# Shaping a nanobody interface for a DUF6894 family protein

The target was a DUF6894 family protein from an unclassified Methylobacterium.

Target sequence: MPRFHFNVYDGRTTIDQVGTDLNNLNEAKLEAIWLAGRMISENFEHICSCAEWRLEVADDQGLVMIRLDFSVVMSPVRPVSEKSRIDQS

Starting nanobody, numbered sequentially along its chain: QVQLQESGGGLVQAGGSLRLSCTTSGLSPKTQAMSWFRQAPGEEREFVGAILLTFDFADYADSVKGRFTISRDNAKNTFYLQMNSLKTEDTAVYYCAAFKKLITFTPGNAAYWGQGTQVTVSS

Structure prediction before any mutation:
Amino acid sequence: MPRFHFNVYDGRTTIDQVGTDLNNLNEAKLEAIWLAGRMISENFEHICSCAEWRLEVADDQGLVMIRLDFSVVMSPVRPVSEKSRIDQS
Amino acid sequence: QVQLQESGGGLVQAGGSLRLSCTTSGLSPKTQAMSWFRQAPGEEREFVGAILLTFDFADYADSVKGRFTISRDNAKNTFYLQMNSLKTEDTAVYYCAAFKKLITFTPGNAAYWGQGTQVTVSS
């Protein structure tokens, strides 16, 4: 049974040294999606402060088989009240 | 032999707090999560929460979010359930369980169970 390691990069690096025995890569994908969803929803404040959040599924050889990326991108536009002071150009 | 032993149950007034312990021995190195379940009389076992061991990350049932906290002490091989703002609806036998997968925590997917500890919340 193949073994998959679920490594998380959220400004910190958490390496899954133990891994999980799963039937195939599709099962590993479902596990990764569930894990990512839980971590994002339960660590909302940390996720908001992190420029990028990444989960990698690797096999026992260290080959990355699946990568999930999550990011929050803020608009560069300033609030409207500040914009009225800048509109002179 | 895998052993899970709950302790810390008892009688507590509504609005009060209680801390449960689950002491473990002989856990498989493939254990990925420890979970708390509860069972009221005549009900099925209900998921309360779980901690993912590699990530030190806890997830909770909606009914207990913000009131219950799972933590662990690796030196003592012990997992805790801190229960605050207790309600009469929280009255149940509380069980700890070990899981080898990270997906959906159901009673049928648990690898090992503890014996349970009674929590009674009086009004």
């Amino acid at each position: 049974m193949p073994r998959f390691h679920f490594n998380v990069y959220d400004g910190r690096t958490t390496i899954d040294q133990v891994g999980t025995d799963l039937n195939n890569l599709n099962e590993a994908k479902l596990e990764a999606i569930w894990l990512a969803g839980r971590m994002i929803s339960e660590n909302f404040e940390h996720i908001c402060s992190c420029a990028e959040w990444r989960l990698e599924v690797a096999d026992d050889q260290g080959l990355v088989m699946i990568r999930l990326d999550f990011s929050v991108v803020m608009s560069p536009v300033r609030p409207v009240s500040e914009k009225s002071r800048i509109d002179q150009s | 032999q895998v052993q899970l032993q709950e302790s810390g149950g008892g009688l507590v007034q509504a609005g009060g707090s209680l801390r449960l312990s689950c002491t473990t021995s002989g856990l498989s190195p493939k254990t990925q999560a420890m979970s708390w379940f509860r069972q009221a009389p005549g009900e099925e076992r209900e998921f309360v929460g779980a901690i993912l061991l590699t990530f030190d990350f806890a997830d909770y049932a909606d009914s207990v979010k913000g009131r219950f906290t799972i933590s662990r002490d690796n030196a003592k091989n012990t997992f805790y359930l801190q229960m605050n703002s207790l309600k009469t609806e929280d009255t149940a036998v509380y069980y700890c369980a070990a899981f080898k997968k990270l997906i959906t925590f159901t009673p049928g997917n648990a690898a090992y169970w503890g014996q349970g500890t009674q929590v009674t919340v009086s009004s």

All structures and effects below were computed with a structural model and, though plausible, have not been checked by experiment.

## The CDR2 aromatics and the surrounding loops

Design 1 introduced Phe55Tyr + Lys100Glu. In the binder's CDR2, Phe55 lay against target Phe6, Val8, Thr14, Leu35 and Met39, while Lys100 in CDR3 only grazed target Thr20. Predicted binding was stronger, and this design became the baseline for further changes. Tyr55 kept most of the packing and hydrogen-bonded to the backbone of target Phe6. Since Glu100 remained peripheral, that bond was the likelier explanation, although the changes were not separated.

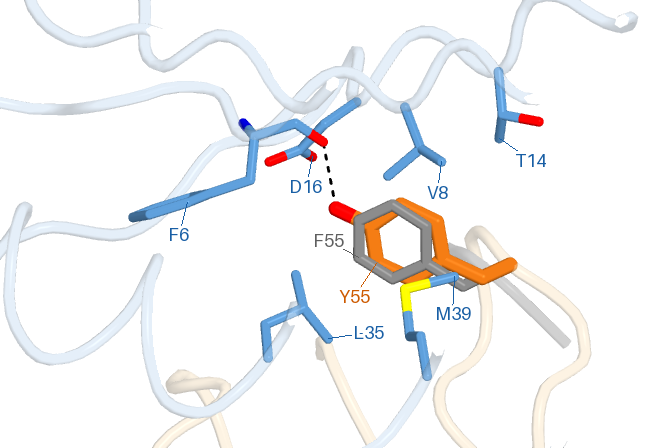
Phe55Tyr, with the old side chain gray, the new one orange and target residues, including Phe6, Val8 and Leu35, blue. Here and below, any dashes link polar atoms that lie close in one sampled model; some don't hold up in repeat predictions, and the text doesn't count them.

Design 2 made the change Pro29Ala in CDR1, where the proline brushed target Val18. It scored below the baseline and was dropped. Alanine was equally marginal, but binder Gln32 lost its hydrogen bond to target Thr20, suggesting that the rigid proline helped position the loop.

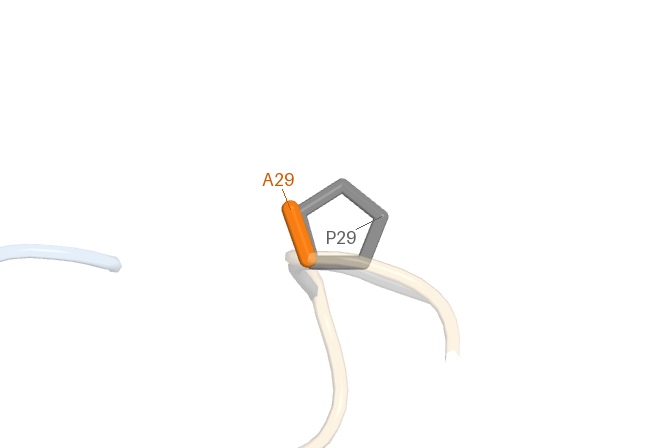
Pro29Ala, with no target residue near enough to draw.

Design 3 combined Phe57Leu + Asp59Gly + Leu102Tyr. In CDR2, Phe57 rested on target Arg38, Met39 and Glu42, and Asp59 formed a salt bridge with that arginine. Leu102 in CDR3 contacted target Phe6 and Glu31. Predicted binding was far weaker, so the baseline stood. The variant could not be placed reliably on the target, leaving no contacts from which to identify the cause.

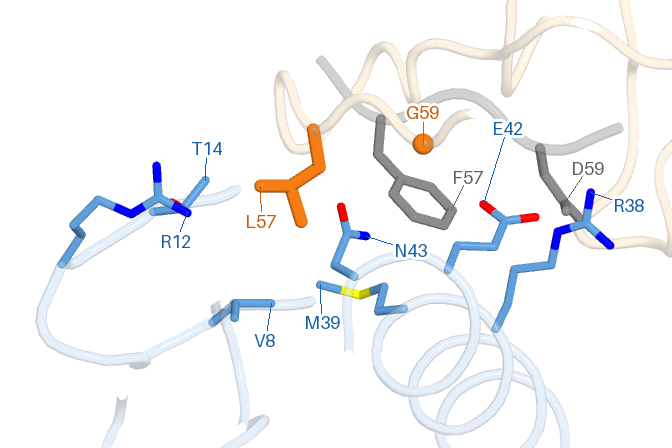
Phe57Leu + Asp59Gly beside target Arg38, Met39 and Glu42.

Design 4 carried Gln32Arg + Tyr55Trp + Glu100Tyr. Gln32 in CDR1 hydrogen-bonded to target Thr20 and the Gly19 backbone, Tyr55 occupied the patch around target Val8, and Glu100 skimmed target Thr20. The modelled interface improved, and all three changes were kept. Arg32 preserved the hydrogen bonds and added a salt bridge to target Asp16. Trp55 retained the backbone bond while extending its packing to target Phe6 and Asp16. Both charge pairing and the broader ring may have contributed.

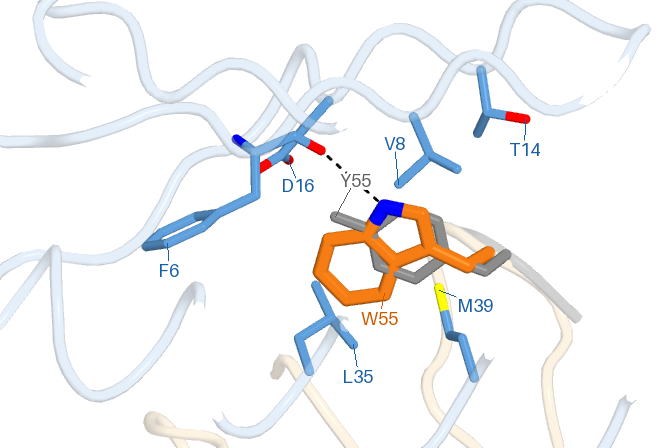
Tyr55Trp among target Phe6, Val8, Thr14, Asp16, Leu35 and Met39.

## The target's helical face

Design 5 tested Phe57Ile + Tyr100Asp + Lys101Asn. Phe57 covered target Arg38, Met39, Glu42 and Asn43, and Tyr100 hardly reached target Thr20. Lys101 lay on target Leu22 and paired with target Glu27. The changes were predicted to destabilize the complex severely and were discarded. Ile57 kept most of its partners, but Asn101 had no lasting contact, the nanobody shifted, and binder Lys30 lost its salt bridge to target Asp21. Making CDR3 more negative near an acidic surface plausibly contributed.

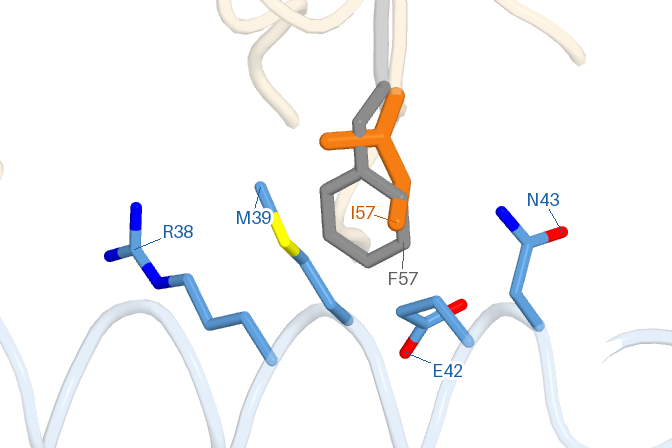
Phe57Ile facing target Arg38, Met39, Glu42 and Asn43.

Design 6 paired Ala58Val + Leu102Phe. Ala58 in CDR2 grazed target Glu42, while Leu102 leaned on target Trp34 and Leu35 and bonded through its backbone to target Glu31. Predicted binding was essentially unchanged, and neither change was adopted. Phe102 kept that bond and added packing against target Phe6 and Glu31, whereas Val58 made no persistent contact. The extra packing brought no evident net benefit.

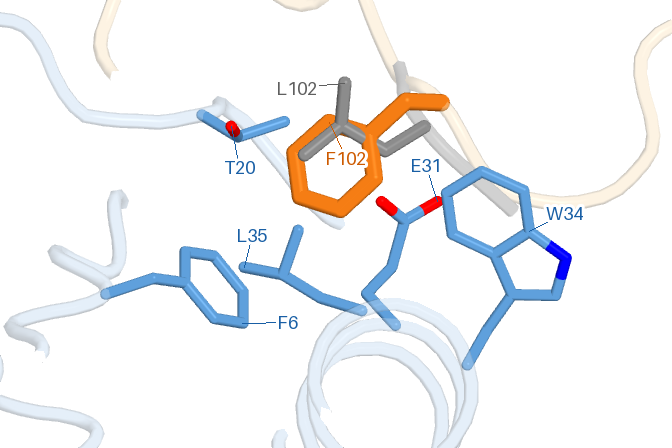
Leu102Phe near target Phe6, Glu31, Trp34 and Leu35.

## Charges around the binding site

Design 7 introduced Lys30Asp + Thr54Ile. Lys30 in CDR1 formed a salt bridge with target Asp21 but also sat near the like-charged target Arg3. Thr54 in CDR2 touched target Asp16. The design scored far below the baseline and was set aside. Asp30 paired with Arg3 in place of Asp21, Ile54 still met Asp16, and binder Arg32 lost its hydrogen bond to target Thr20. The original pairing may have been more valuable, or a nonpolar isoleucine may have suited the nearby carboxylate poorly.

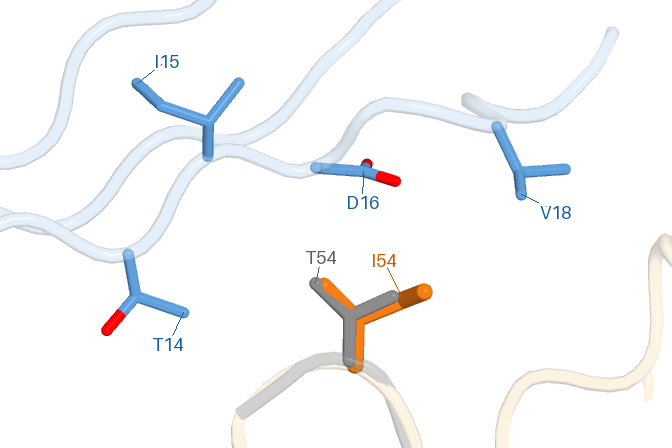
Thr54Ile alongside target Thr14, Ile15, Asp16 and Val18.

In design 8, Phe57Lys alone replaced the ring lying across target Arg38, Met39, Glu42 and Asn43. The modelled interface deteriorated, so phenylalanine stayed. Lysine kept contact with Met39 and Asn43, formed no salt bridge to Glu42, and approached the positive target Arg12. Reduced packing and charge repulsion were the probable costs.

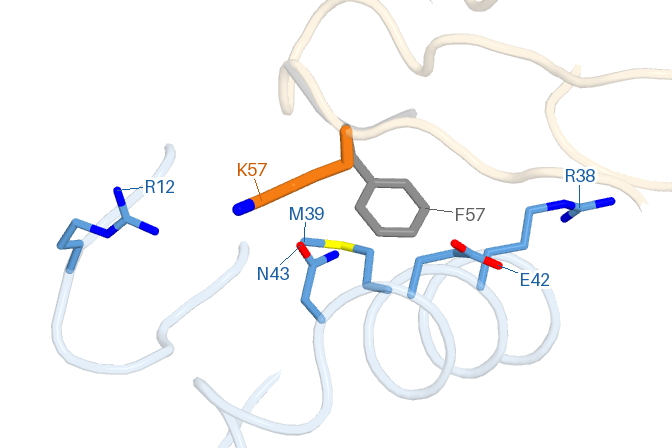
Phe57Lys with target Arg12, Arg38, Met39, Glu42 and Asn43.

Design 9 made the change Phe105Asp in CDR3, where the ring rested against target Trp34. This was predicted to strengthen binding, and Asp105 entered the baseline. The aspartate only brushed Trp34. Binder Leu102 traded packing on target Trp34 and Leu35 for Phe6, and binder Arg32 gained contact with target Val18. These contacts did not clearly explain the gain, though CDR3 may have settled more comfortably.

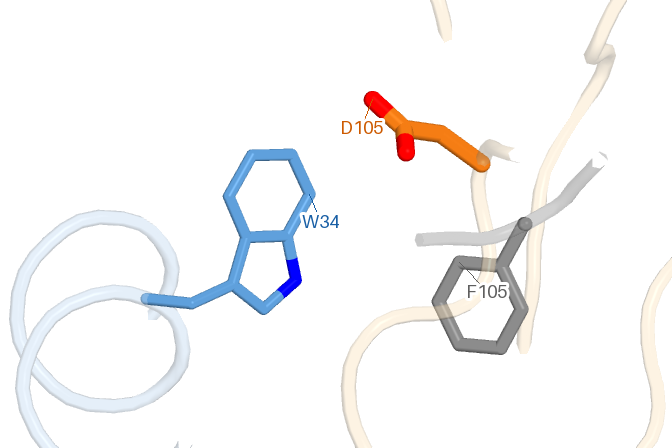
Phe105Asp next to target Trp34.

Design 10 combined Arg32Trp + Phe57Leu + Asp59Asn. Arg32 engaged target Asp16, Val18, Gly19 and Thr20, Phe57 lay along the target helix, and Asp59 paired with target Arg38. Predicted binding became much weaker, and the baseline was retained. No dependable bound arrangement emerged. Removing charged partners for both Asp16 and Arg38 could have been costly, as could losing the ring at position 57.

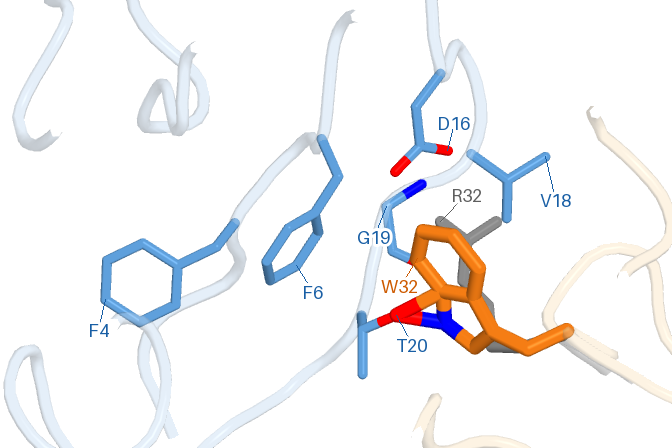
Arg32Trp near target Asp16, Val18, Gly19 and Thr20.

Design 11 carried Arg32Gln + Trp55Tyr + Asp105Asn. Arg32 paired with target Asp16, Trp55 covered the patch around target Phe6, and Asp105 skimmed target Trp34. The design scored about level with the baseline and did not replace it. Gln32 hydrogen-bonded to Asp16, Tyr55 kept the bond to the Phe6 backbone, and Asn105 settled against Trp34. Related side chains apparently did similar work, even though binder Lys101 lost its salt bridge to target Glu27.

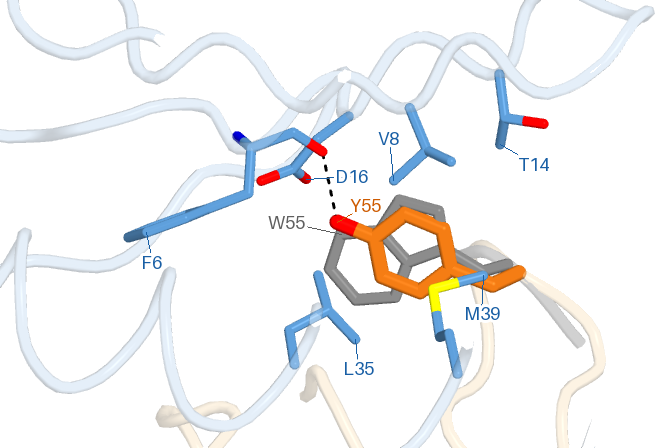
Trp55Tyr amid target Phe6, Val8, Thr14 and Leu35.

## Along CDR2 and the edge of CDR3

Design 12 introduced Leu52Trp + Leu53Pro + Ala58Thr, all in CDR2. Leu52 scarcely reached target Leu35, Leu53 had no consistent partner, and Ala58 grazed target Glu42. Together the changes were predicted to stabilize the complex, and they were carried forward. Trp52 lay against target Trp34 and Leu35, while Pro53 and Thr58 gained no contacts. Added hydrophobic packing or a loop stiffened by proline might have accounted for the result.

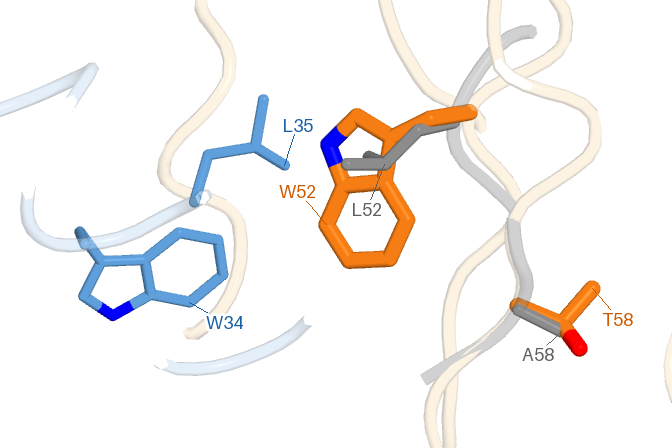
Leu52Trp + Ala58Thr with target Trp34 and Leu35.

Design 13 tested Lys30Trp + Trp55Met + Phe57Gln. Lys30 paired with target Asp21, while the rings of Trp55 and Phe57 spanned the target from strand residues Phe6 and Val8 to helical Met39 and Glu42. The modelled interface deteriorated sharply, and the changes were rejected. The binding orientation was too uncertain to interpret, but losing a salt bridge together with both rings was a reasonable explanation.

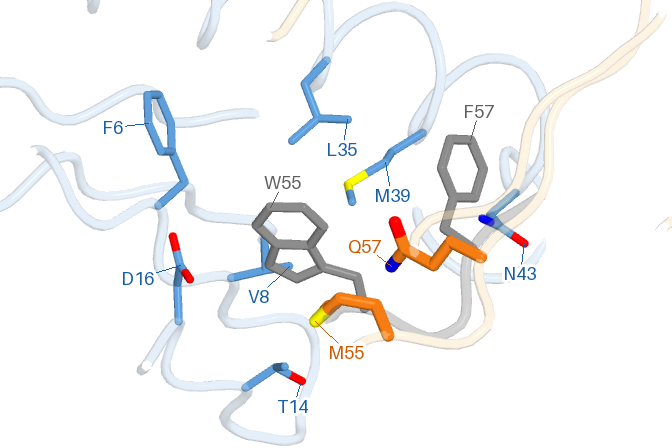
Trp55Met + Phe57Gln laid onto the earlier design's pose, near target Phe6, Val8, Leu35 and Met39.

Design 14 restored earlier residues through Trp52Leu + Trp55Tyr + Tyr100Glu. Trp52 touched target Trp34 and Leu35, Trp55 covered the target's Phe6 patch, and Tyr100 brushed target Thr20. Predicted binding hardly moved, and the baseline stayed. Leu52 gave up the tryptophan's packing, Tyr55 maintained the backbone bond, and Glu100 remained peripheral. Neither tryptophan therefore seemed essential, which cautioned against crediting design 12 to Trp52 alone.

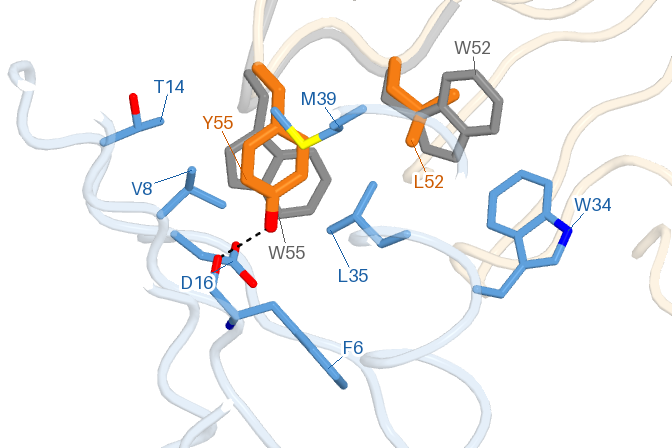
Trp52Leu + Trp55Tyr beside target Phe6, Val8, Trp34, Leu35 and Met39.

Design 15 combined Phe57Pro + Asp59Gly + Tyr100Arg. Phe57 contacted target Leu35, Arg38, Met39 and Glu42, Asp59 paired with that arginine, and Tyr100 lay just within reach of target Thr20. The changes were predicted to weaken binding and were not kept. Pro57 touched only Met39, Gly59 lost the salt bridge, and Arg100 stayed marginal. Binder Trp52 and the backbone of binder Tyr60 picked up contacts with Arg38, apparently without making up the loss.

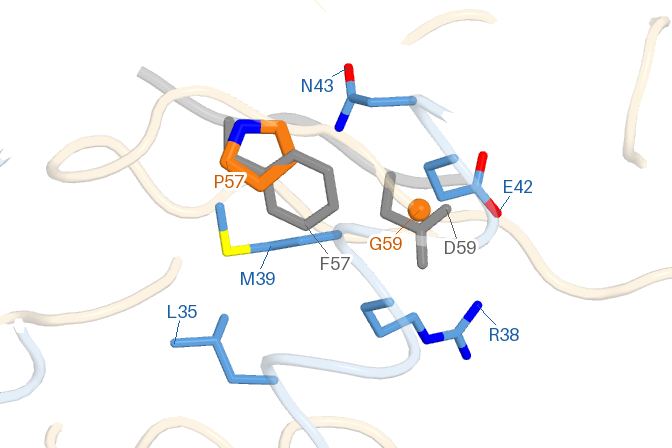
Phe57Pro + Asp59Gly opposite target Leu35, Arg38, Met39 and Glu42.

In design 16, Tyr100Phe removed the hydroxyl from a side chain that only skimmed target Thr20. It scored on a par with the baseline, so tyrosine remained. Phe100 was just as peripheral, like every residue tried there, suggesting that the hydroxyl contributed little.

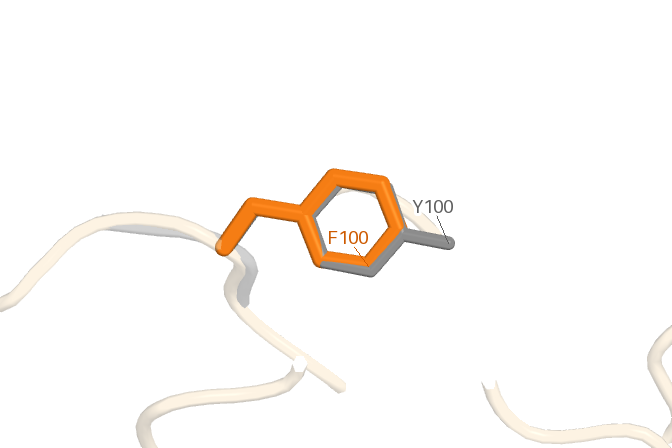
Tyr100Phe, with no target residue close enough to show.

## The assembled interface

Design 12 was the best overall, with predicted binding far stronger than that of the starting nanobody. It accumulated Gln32Arg + Leu52Trp + Leu53Pro + Phe55Trp + Ala58Thr + Lys100Tyr + Phe105Asp.

Final sequence: QVQLQESGGGLVQAGGSLRLSCTTSGLSPKTRAMSWFRQAPGEEREFVGAIWPTWDFTDYADSVKGRFTISRDNAKNTFYLQMNSLKTEDTAVYYCAAFYKLITDTPGNAAYWGQGTQVTVSS

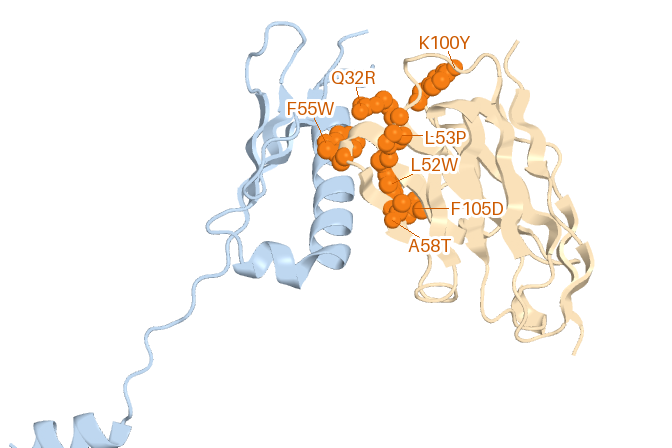
The final complex, with the target pale blue, the binder pale orange and side chains that differ from the start as orange spheres.

The predictions favored an aromatic center bordered by complementary charges. Binder position 55 suited tryptophan or tyrosine, rings able to cover target Val8 and Leu35 while hydrogen-bonding to the target's Phe6 backbone. Position 57 suited phenylalanine against the target helix, and position 32 suited arginine or glutamine, donating hydrogen bonds around target Asp16, Gly19 and Thr20. Binder Lys30, Asp59 and Lys101 paired with target Asp21, Arg38 and Glu27, respectively, although none was changed in isolation. The backbone at binder positions 102 and 103 held target Glu31, aspartate was preferred to phenylalanine at 105, and positions 52 and 100 appeared more permissive.

The predictions argued against exchanging binder Pro29 for alanine, placing lysine at 57, or combining changes that removed Phe57 or the charged side chains at 30, 59 and 101.